# Side-chain changes in a nanobody modelled against a DUF736 protein

The target is a DUF736 domain-containing protein from Sphingomonadaceae: MNQITIGTFRRDNGSWKGRIQTLGLDAPLYLAEVDPRENEGKCPDMRVYLGDSADGLPIGEARHRPGGPGGFHIAVRIDGPLFPRPIDAMLLTAGHGDVHYLVWNRTPEPASGG

The starting nanobody, numbered sequentially along its chain, is: EVQLVESGGGLVQAGGSLRLSCAASGFTSGFSITGWYRQAPGKQRVVVASIFSNGITDYPDSVKGRFTISRDNAKNTVYLQMNSLKPEDTAVYYCAKQFITFEGSTDHWGQGTQVTVSS

Folding the sequences together gives this model.
């Protein structure tokens, strides 16, 4: 099984609130949209904070990507000084529900990684 | 490559039922979402049911309680059971399989099957 739901999120007034649940991180997370003027059109278009608001520790970035039942999904990268490697995941809706699922796929190892 | 073939469409009286089938071939690994979409003439194609490769399902309010998506992994087939059909359900129904990655997506579409609900 190479695909695991590692969290659930709900929309919260233009932002996202949820929880990640992995062996290495089990915590509430908050995704806040970045003002396009402050970001000058660069990625990311959202920041990921530990906790329930943008007052928490920034631990990642996210951006909208095309594809999925609603026409887009959100690529989420969680990384920070305490992380040995970033977590790359996809925040997806199945269509029309308020709940979005954070889905992780294992990245294949390079063929020469013997 | 992934190929999708829909079947089960047709003409049905309001209040009736139909079951659509979407048979897939050309397997790939990775996270995917299989969905049923419909498109009435002159309108945009919209999702009416989705199933994740891990089993999560969702529906818009307009069909919730009437439509059920299911999967038979042994046959690599996804079904849409449509009950209590209404004339406004009349559309071409498409099966789609969308492979979603951190970097983007790859979409595969069937040819479509007509569903007509008479009053």
């Amino acid at each position: 099984m190479n695909q695991i739901t590692i969290g659930t999120f709900r929309r919260d007034n233009g932002s996202w609130k949820g929880r990640i649940q992995t062996l290495g991180l089990d915590a509430p997370l908050y995704l806040a949209e970045v003002d396009p003027r402050e970001n000058e059109g660069k990625c990311p278009d959202m920041r990921v904070y530990l906790g329930d608001s943008a007052d928490g520790l920034p631990i990642g970035e996210a951006r909208h990507r095309p594809g999925g039942p609603g026409g887009f999904h959100i690529a989420v990268r969680i990384d920070g000084p305490l992380f040995p490697r970033p977590i790359d995941a996809m925040l997806l809706t199945a269509g029309h529900g308020d709940v979005h699922y954070l889905v992780w796929n294992r990245t294949p190892e390079p063929a020469s990684g013997g | 490559e992934v190929q999708l073939v829909e079947s089960g469409g047709g003409l049905v009286q309001a209040g009736g039922s139909l079951r659509l089938s979407c048979a897939a071939s050309g397997f790939t690994s990775g996270f995917s979402i299989t969905g049923w979409y419909r498109q009435a003439p002159g309108k945009q194609r919209v999702v009416v049911a989705s199933i994740f490769s891990n089993g999560i399902t969702d529906y818009p309010d307009s069909v919730k309680g009437r439509f059920t998506i299911s999967r038979d992994n042994a046959k690599n087939t996804v079904y849409l059971q449509m009950n209590s059909l209404k004339p406004e359900d009349t559309a071409v129904y498409y099966c789609a399989k969308q492979f979603i990655t951190f970097e983007g997506s790859t979409d595969h579409w069937g040819q479509g099957t007509q569903v007509t609900v008479s009053s």

Every structure and effect on binding described here comes from computation, not experiment.

## 1. Positions 33 and 52

The nanobody variant with I to T at position 33 and F to E at position 52 is predicted to bind far less avidly than the starting design, our initial template. I33 rests against target P69, and F52 against target L92, T93, A94 and Y101. The variant cannot be placed reliably, plausibly because polar groups replace hydrophobic ones.

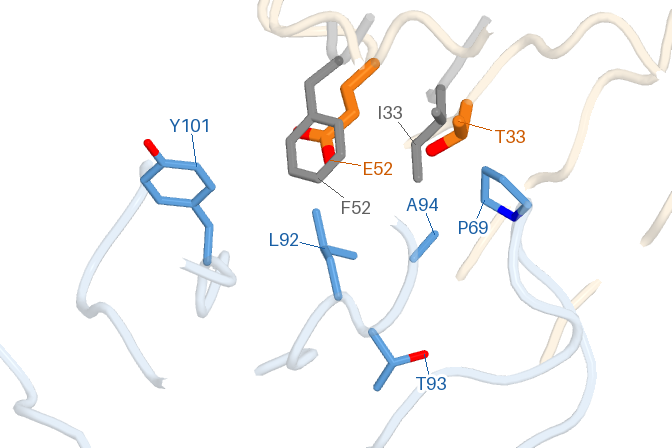
F to E at 52 and I to T at 33 near target P69, L92 and Y101, with old side chains gray, new ones orange and target residues blue. Here and below, any dashes link polar atoms that lie close in one sampled model; the text counts only contacts that most of the models share.

## 2. Positions 32 and 52

With S to H at position 32 and F to E at position 52, predicted binding deteriorates sharply. S32 has no stable contact to lose, yet no dependable complex emerges. Suspicion falls on the recurring E52, whose charge would face a largely nonpolar patch.

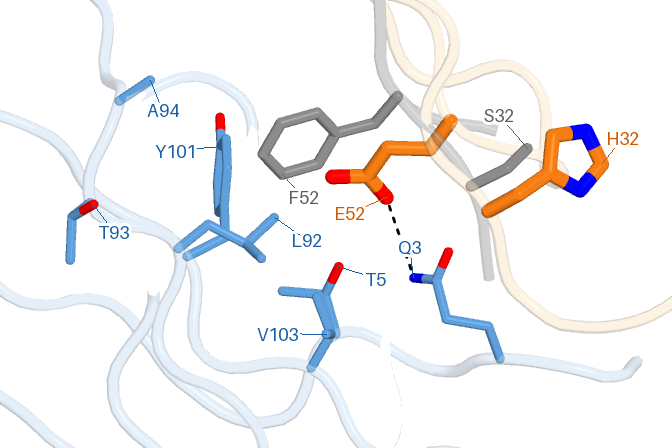
F to E at 52 and S to H at 32 near target Q3, L92 and Y101.

## 3. Positions 30 and 58

The mutations G to Q at position 30 and D to T at position 58 greatly reduce predicted affinity. G30 only grazes target Q3, whereas D58 meets target A94 and H96 and hydrogen-bonds to the target's G97 backbone. Threonine may not reach as far, although the new geometry is uncertain.

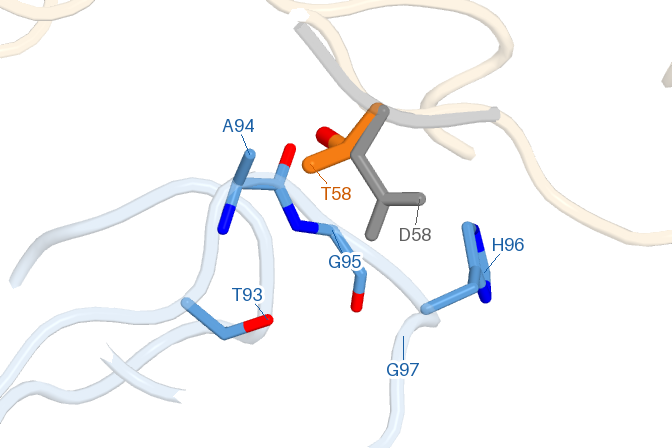
D to T at 58, overlaid on the template's pose, near target A94, H96 and G97.

## 4. Positions 33, 50, 98 and 104

This step introduces I to F at position 33, S to Y at 50, Q to H at 98 and G to Q at 104. Predicted affinity worsens markedly. S50 and Q98 hydrogen-bond to the target backbone at A94 and G68, respectively. Bulky rings could disrupt these close approaches, but the variant's contacts are unresolved.

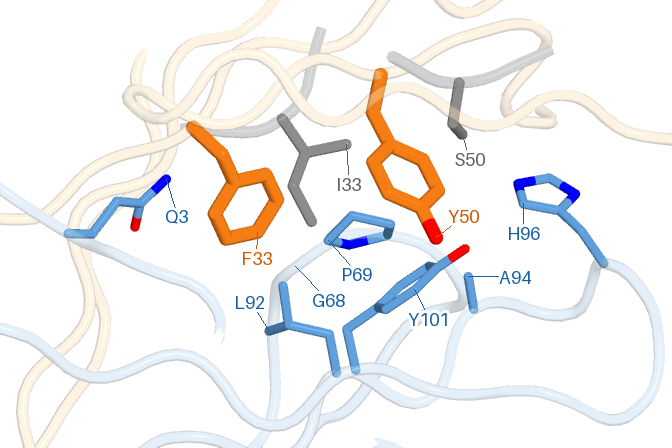
S to Y at 50 and I to F at 33 near target P69, L92 and A94.

## 5. Positions 50, 56, 100 and 105

Assessed for binding, the variant with S to L at position 50, I to Y at 56, I to N at 100 and S to L at 105 is predicted to bind less strongly than the template. Its placement is uncertain. Leucine cannot reproduce the hydrogen bond of S50, and asparagine seems ill suited to target H73, M90 and L92, which surround I100.

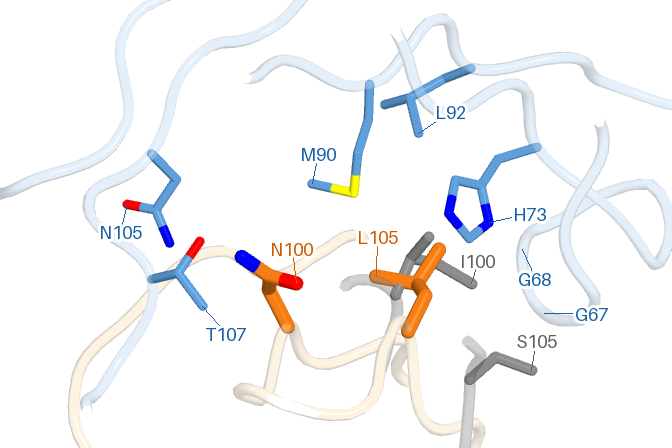
S to L at 105 and I to N at 100 near target G67, H73 and M90.

## 6. Positions 100 and 105

In our screen, I to V at position 100 with S to L at position 105 is predicted to weaken binding greatly. No trustworthy arrangement results. Valine remains hydrophobic, so the likelier difficulty is leucine crowding target G67, against which the small S105 sits.

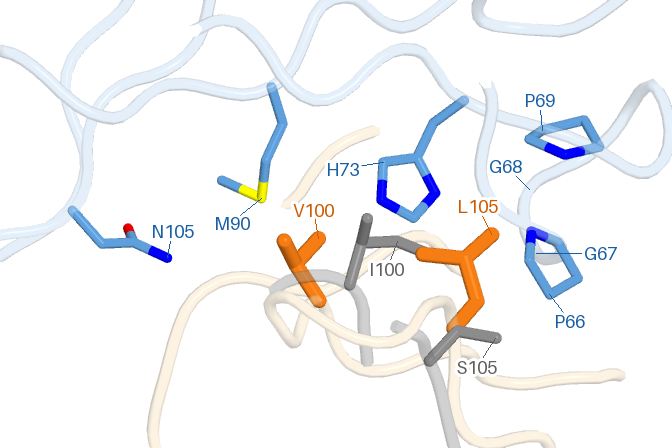
I to V at 100 and S to L at 105, overlaid on the template's pose, near target G67 and M90.

## 7. Positions 104 and 105

The variant with G to E at position 104 and S to E at position 105 is expected to bind far less avidly. These small CDR3 residues lie beside target P66 and G67. Adjacent glutamates may crowd that stretch and repel each other, though no reliable structure shows this.

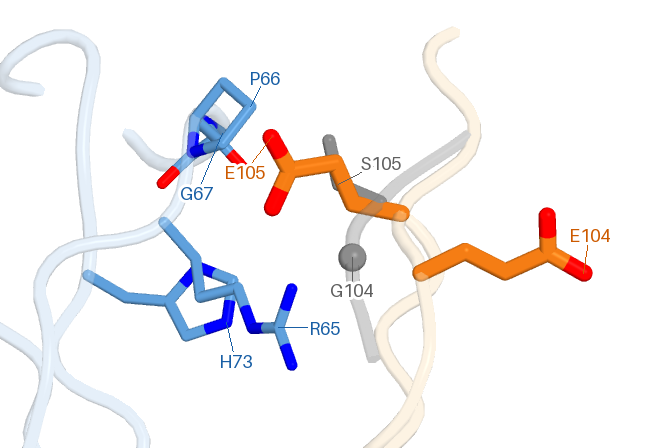
G to E at 104 and S to E at 105, overlaid on the template's pose, near target P66 and G67.

## 8. Positions 31, 100, 102 and 105

With F to S at position 31, I to Y at 100, F to W at 102 and S to K at 105, modelled binding deteriorates severely. The ring covering target Q3, L92 and V103 disappears from position 31 while CDR3 gains bulk. Either change might explain why no settled complex appears.

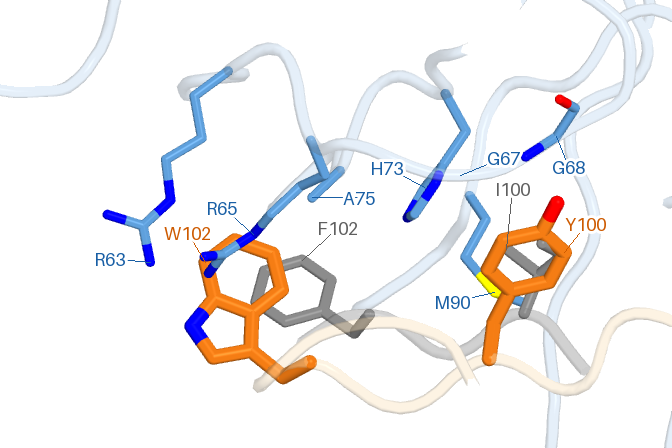
F to W at 102 and I to Y at 100, overlaid on the template's pose, near target H73, A75 and M90.

## 9. Positions 59 and 105

The mutations Y to T at position 59 and S to F at position 105 sharply reduce expected affinity. The new contacts are unknown, but Y59 merely brushes target H96, making a ring beside target G67 the stronger suspect.

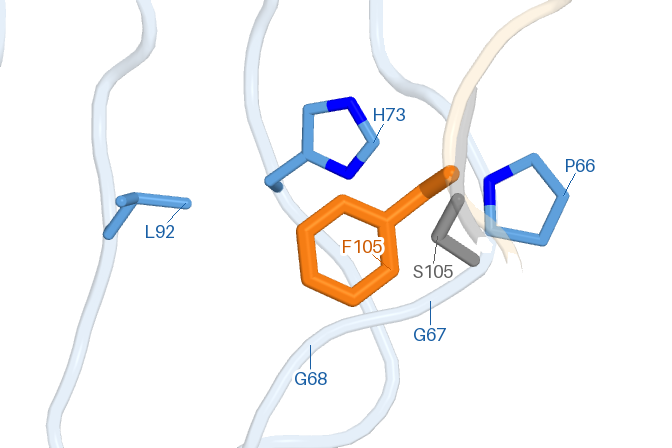
S to F at 105 near target P66, G67 and G68.

## 10. Positions 50, 58, 59 and 105

Next come S to D at position 50, D to N at 58, Y to H at 59 and S to T at 105. Predicted affinity worsens greatly. S50 and D58 hydrogen-bond to the target backbone at A94 and G97. Relocating a negative charge could upset those bonds, but the variant's fit is undetermined.

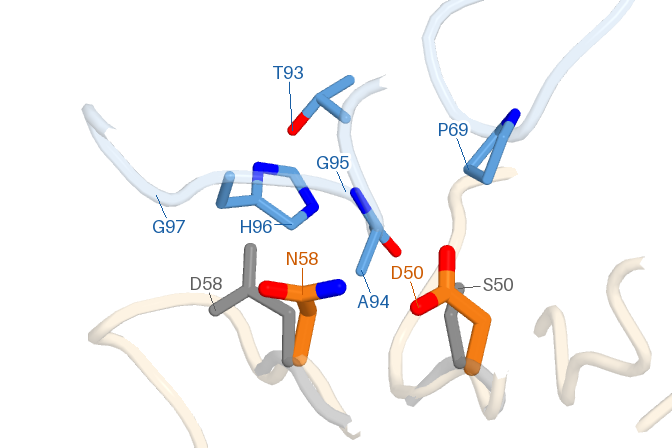
D to N at 58 and S to D at 50, overlaid on the template's pose, near target A94 and G97.

## 11. Positions 98 and 105

Assessed against the target, the variant with Q to R at position 98 and S to V at position 105 is expected to bind much less strongly. The original residues meet target G68 and G67. Long or branched replacements may fit this exposed backbone poorly, and no convincing complex forms.

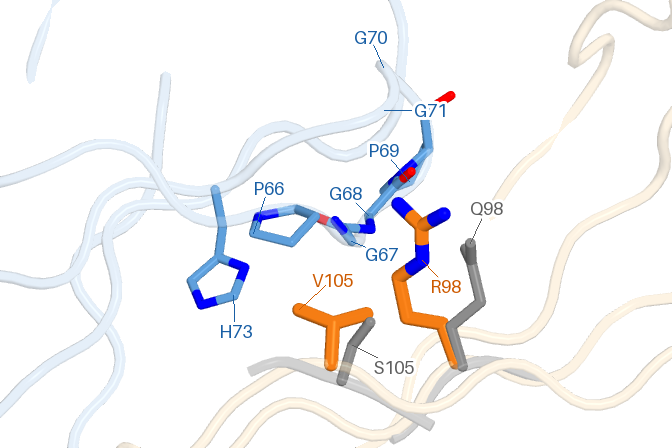
S to V at 105 and Q to R at 98, overlaid on the template's pose, near target G67 and G68.

## 12. Positions 101 and 104

In our screen, T to L at position 101 with G to S at position 104 is predicted to weaken binding substantially. T101 bonds to target H73 through its own backbone, and G104 only skims the target. These contacts do not explain the loss, and the new ones are unresolved.

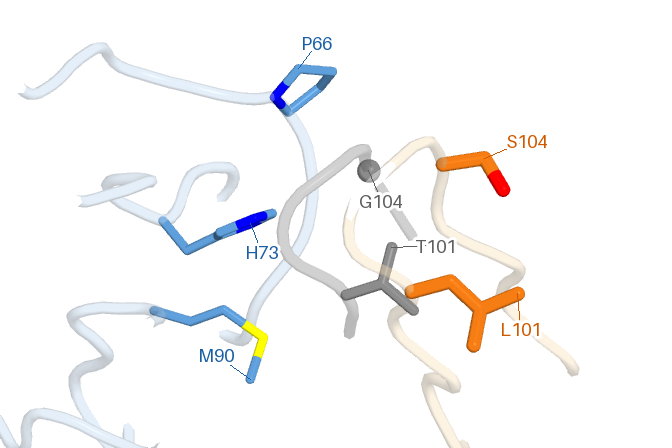
T to L at 101 and G to S at 104, overlaid on the template's pose, near target P66 and H73.

## 13. Positions 54 and 98

The variant with N to D at position 54 and Q to S at position 98 is predicted to bind more avidly, and becomes the template. In CDR2, D54 keeps the hydrogen bond to target T5, adds one to its backbone and contacts target I4; a carboxylate is a good acceptor for such groups.

S98 gives up the bond to target G68, but nanobody S105 and D107 now bond to that backbone, perhaps because serine leaves room. D58 also gains a bond to target Y101, while F52 loses contact with target T93. Neither mutation can be credited alone.

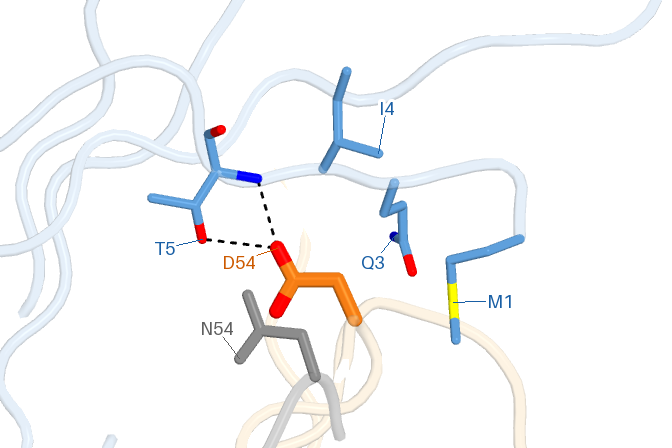
N to D at 54 near target Q3, I4 and T5.

## 14. Positions 100 and 102

With I to V at position 100 and F to R at position 102, predicted binding improves, and both are carried forward. V100 retains contact with target H73, M90 and L92. Like phenylalanine, R102 bonds through its backbone to target R65, but it adds a salt bridge with target D88 and a hydrogen bond to the target's V76 backbone. These may outweigh repulsion from nearby target R77.

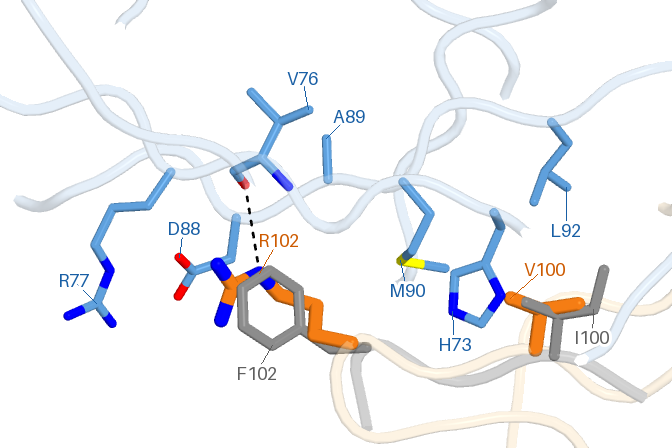
F to R at 102 and I to V at 100 near target R77, D88 and M90.

## 15. Positions 30, 53, 59 and 105

The mutations G to K at position 30, S to R at 53, Y to I at 59 and S to Y at 105 greatly reduce computed affinity. G30 and S53 hydrogen-bond to target Q3, and S105 to target G68. The variant docks differently, with R53 forming a salt bridge to target D45 and Y105 meeting target H64 and F72. The larger residues may not fit the original site.

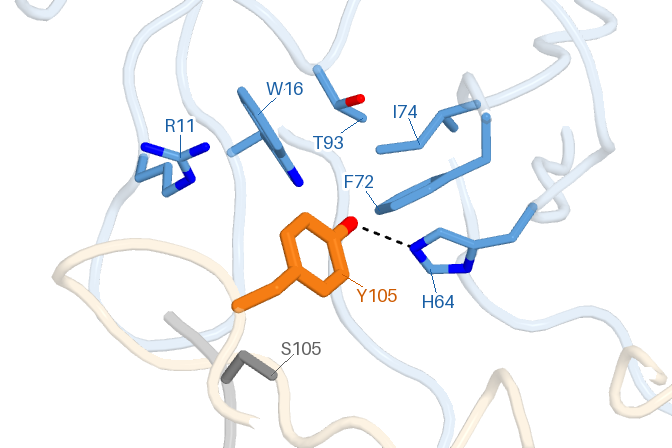
S to Y at 105, with the old binder overlaid on the new pose, near target H64, F72 and T93.

## 16. Positions 30 and 100

This step pairs G to Y at position 30 with V to N at position 100. Predicted affinity worsens steeply, leaving no credible placement. Tyrosine may disturb the backbone bond from G30 to target Q3, while asparagine would put a polar amide against target M90 and L92.

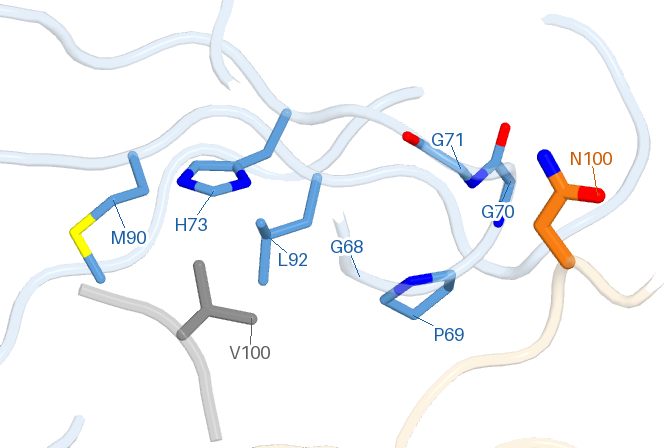
V to N at 100, overlaid on the template's pose, near target H73, M90 and L92.

## 17. Positions 29, 32, 59 and 102

Assessed for binding, the variant with S to Y at position 29, S to A at 32, Y to Q at 59 and R to L at 102 is predicted to bind more strongly, and becomes the template. Where S29 has no lasting contact, Y29 lies along target N105 and T107 through P110, hydrogen-bonding to that backbone at T107 and E109.

L102 gives up the salt bridge but nestles against target D88, A89, M90 and E109, its backbone bonding to target R65 and E109. Contacts at positions 32 and 59 are unchanged. Engaging the target's C-terminal tail plausibly explains the gain, although no mutation is isolated.

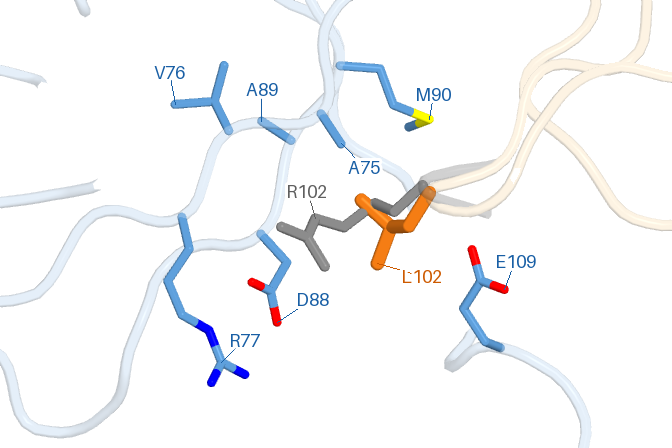
R to L at 102 near target D88, M90 and E109.

## 18. Positions 32 and 105

In our screen, A to S at position 32 with S to V at position 105 is predicted to weaken binding greatly. V105 still touches target G67 but lacks serine's hydrogen bonds to target P66 and G68. The nanobody shifts: position 32 releases target Q3, and Y29 loses target N105 and T107, although F31 gains contacts. Because earlier templates accommodate S32, valine seems the likelier cause.

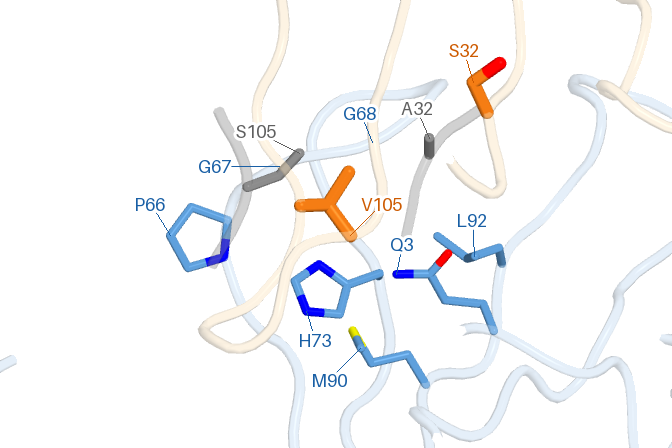
S to V at 105 and A to S at 32 near target Q3, G67 and G68.

## What the predictions favor

The best design comes from step 17, retains mutations from steps 13 and 14, and is predicted to bind far more strongly than the start: EVQLVESGGGLVQAGGSLRLSCAASGFTYGFAITGWYRQAPGKQRVVVASIFSDGITDQPDSVKGRFTISRDNAKNTVYLQMNSLKPEDTAVYYCAKSFVTLEGSTDHWGQGTQVTVSS

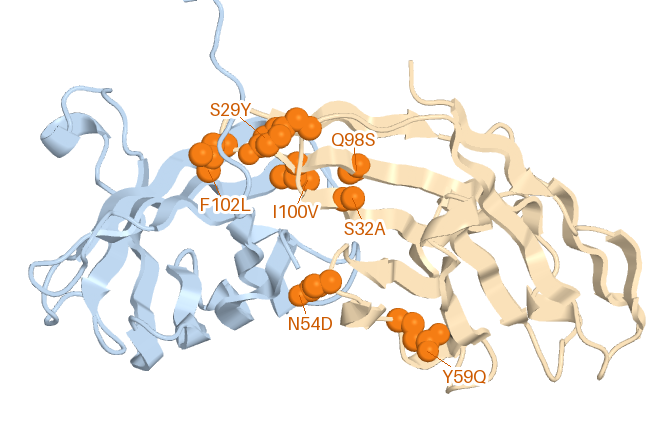
The final complex, with the target pale blue, the binder pale orange and side chains that differ from the start as orange spheres.

The predictions favor a hydrophobic center, with nanobody F31, I33, F52 and V100 (or I100) covering the patch around target M90, L92 and V103. Around it they favor short hydrogen-bonding side chains: S53 and D54 at the target's N-terminal strand, and S50 and D58 at its A94 to H96 loop. An aromatic residue at 29 and leucine at 102 together engage the target's tail, while arginine at 102 offers an alternative pairing with target D88. The acidic E103 and D107 meet target R65 and G68, respectively.

Small residues appear preferable at nanobody positions 30, 98, 104 and especially 105, where every variant lacking serine is predicted to bind more weakly. The predictions argue against bulk at these sites, charge at 52 and a polar side chain at 100. Since all mutations arrive in groups, each preference remains an inference.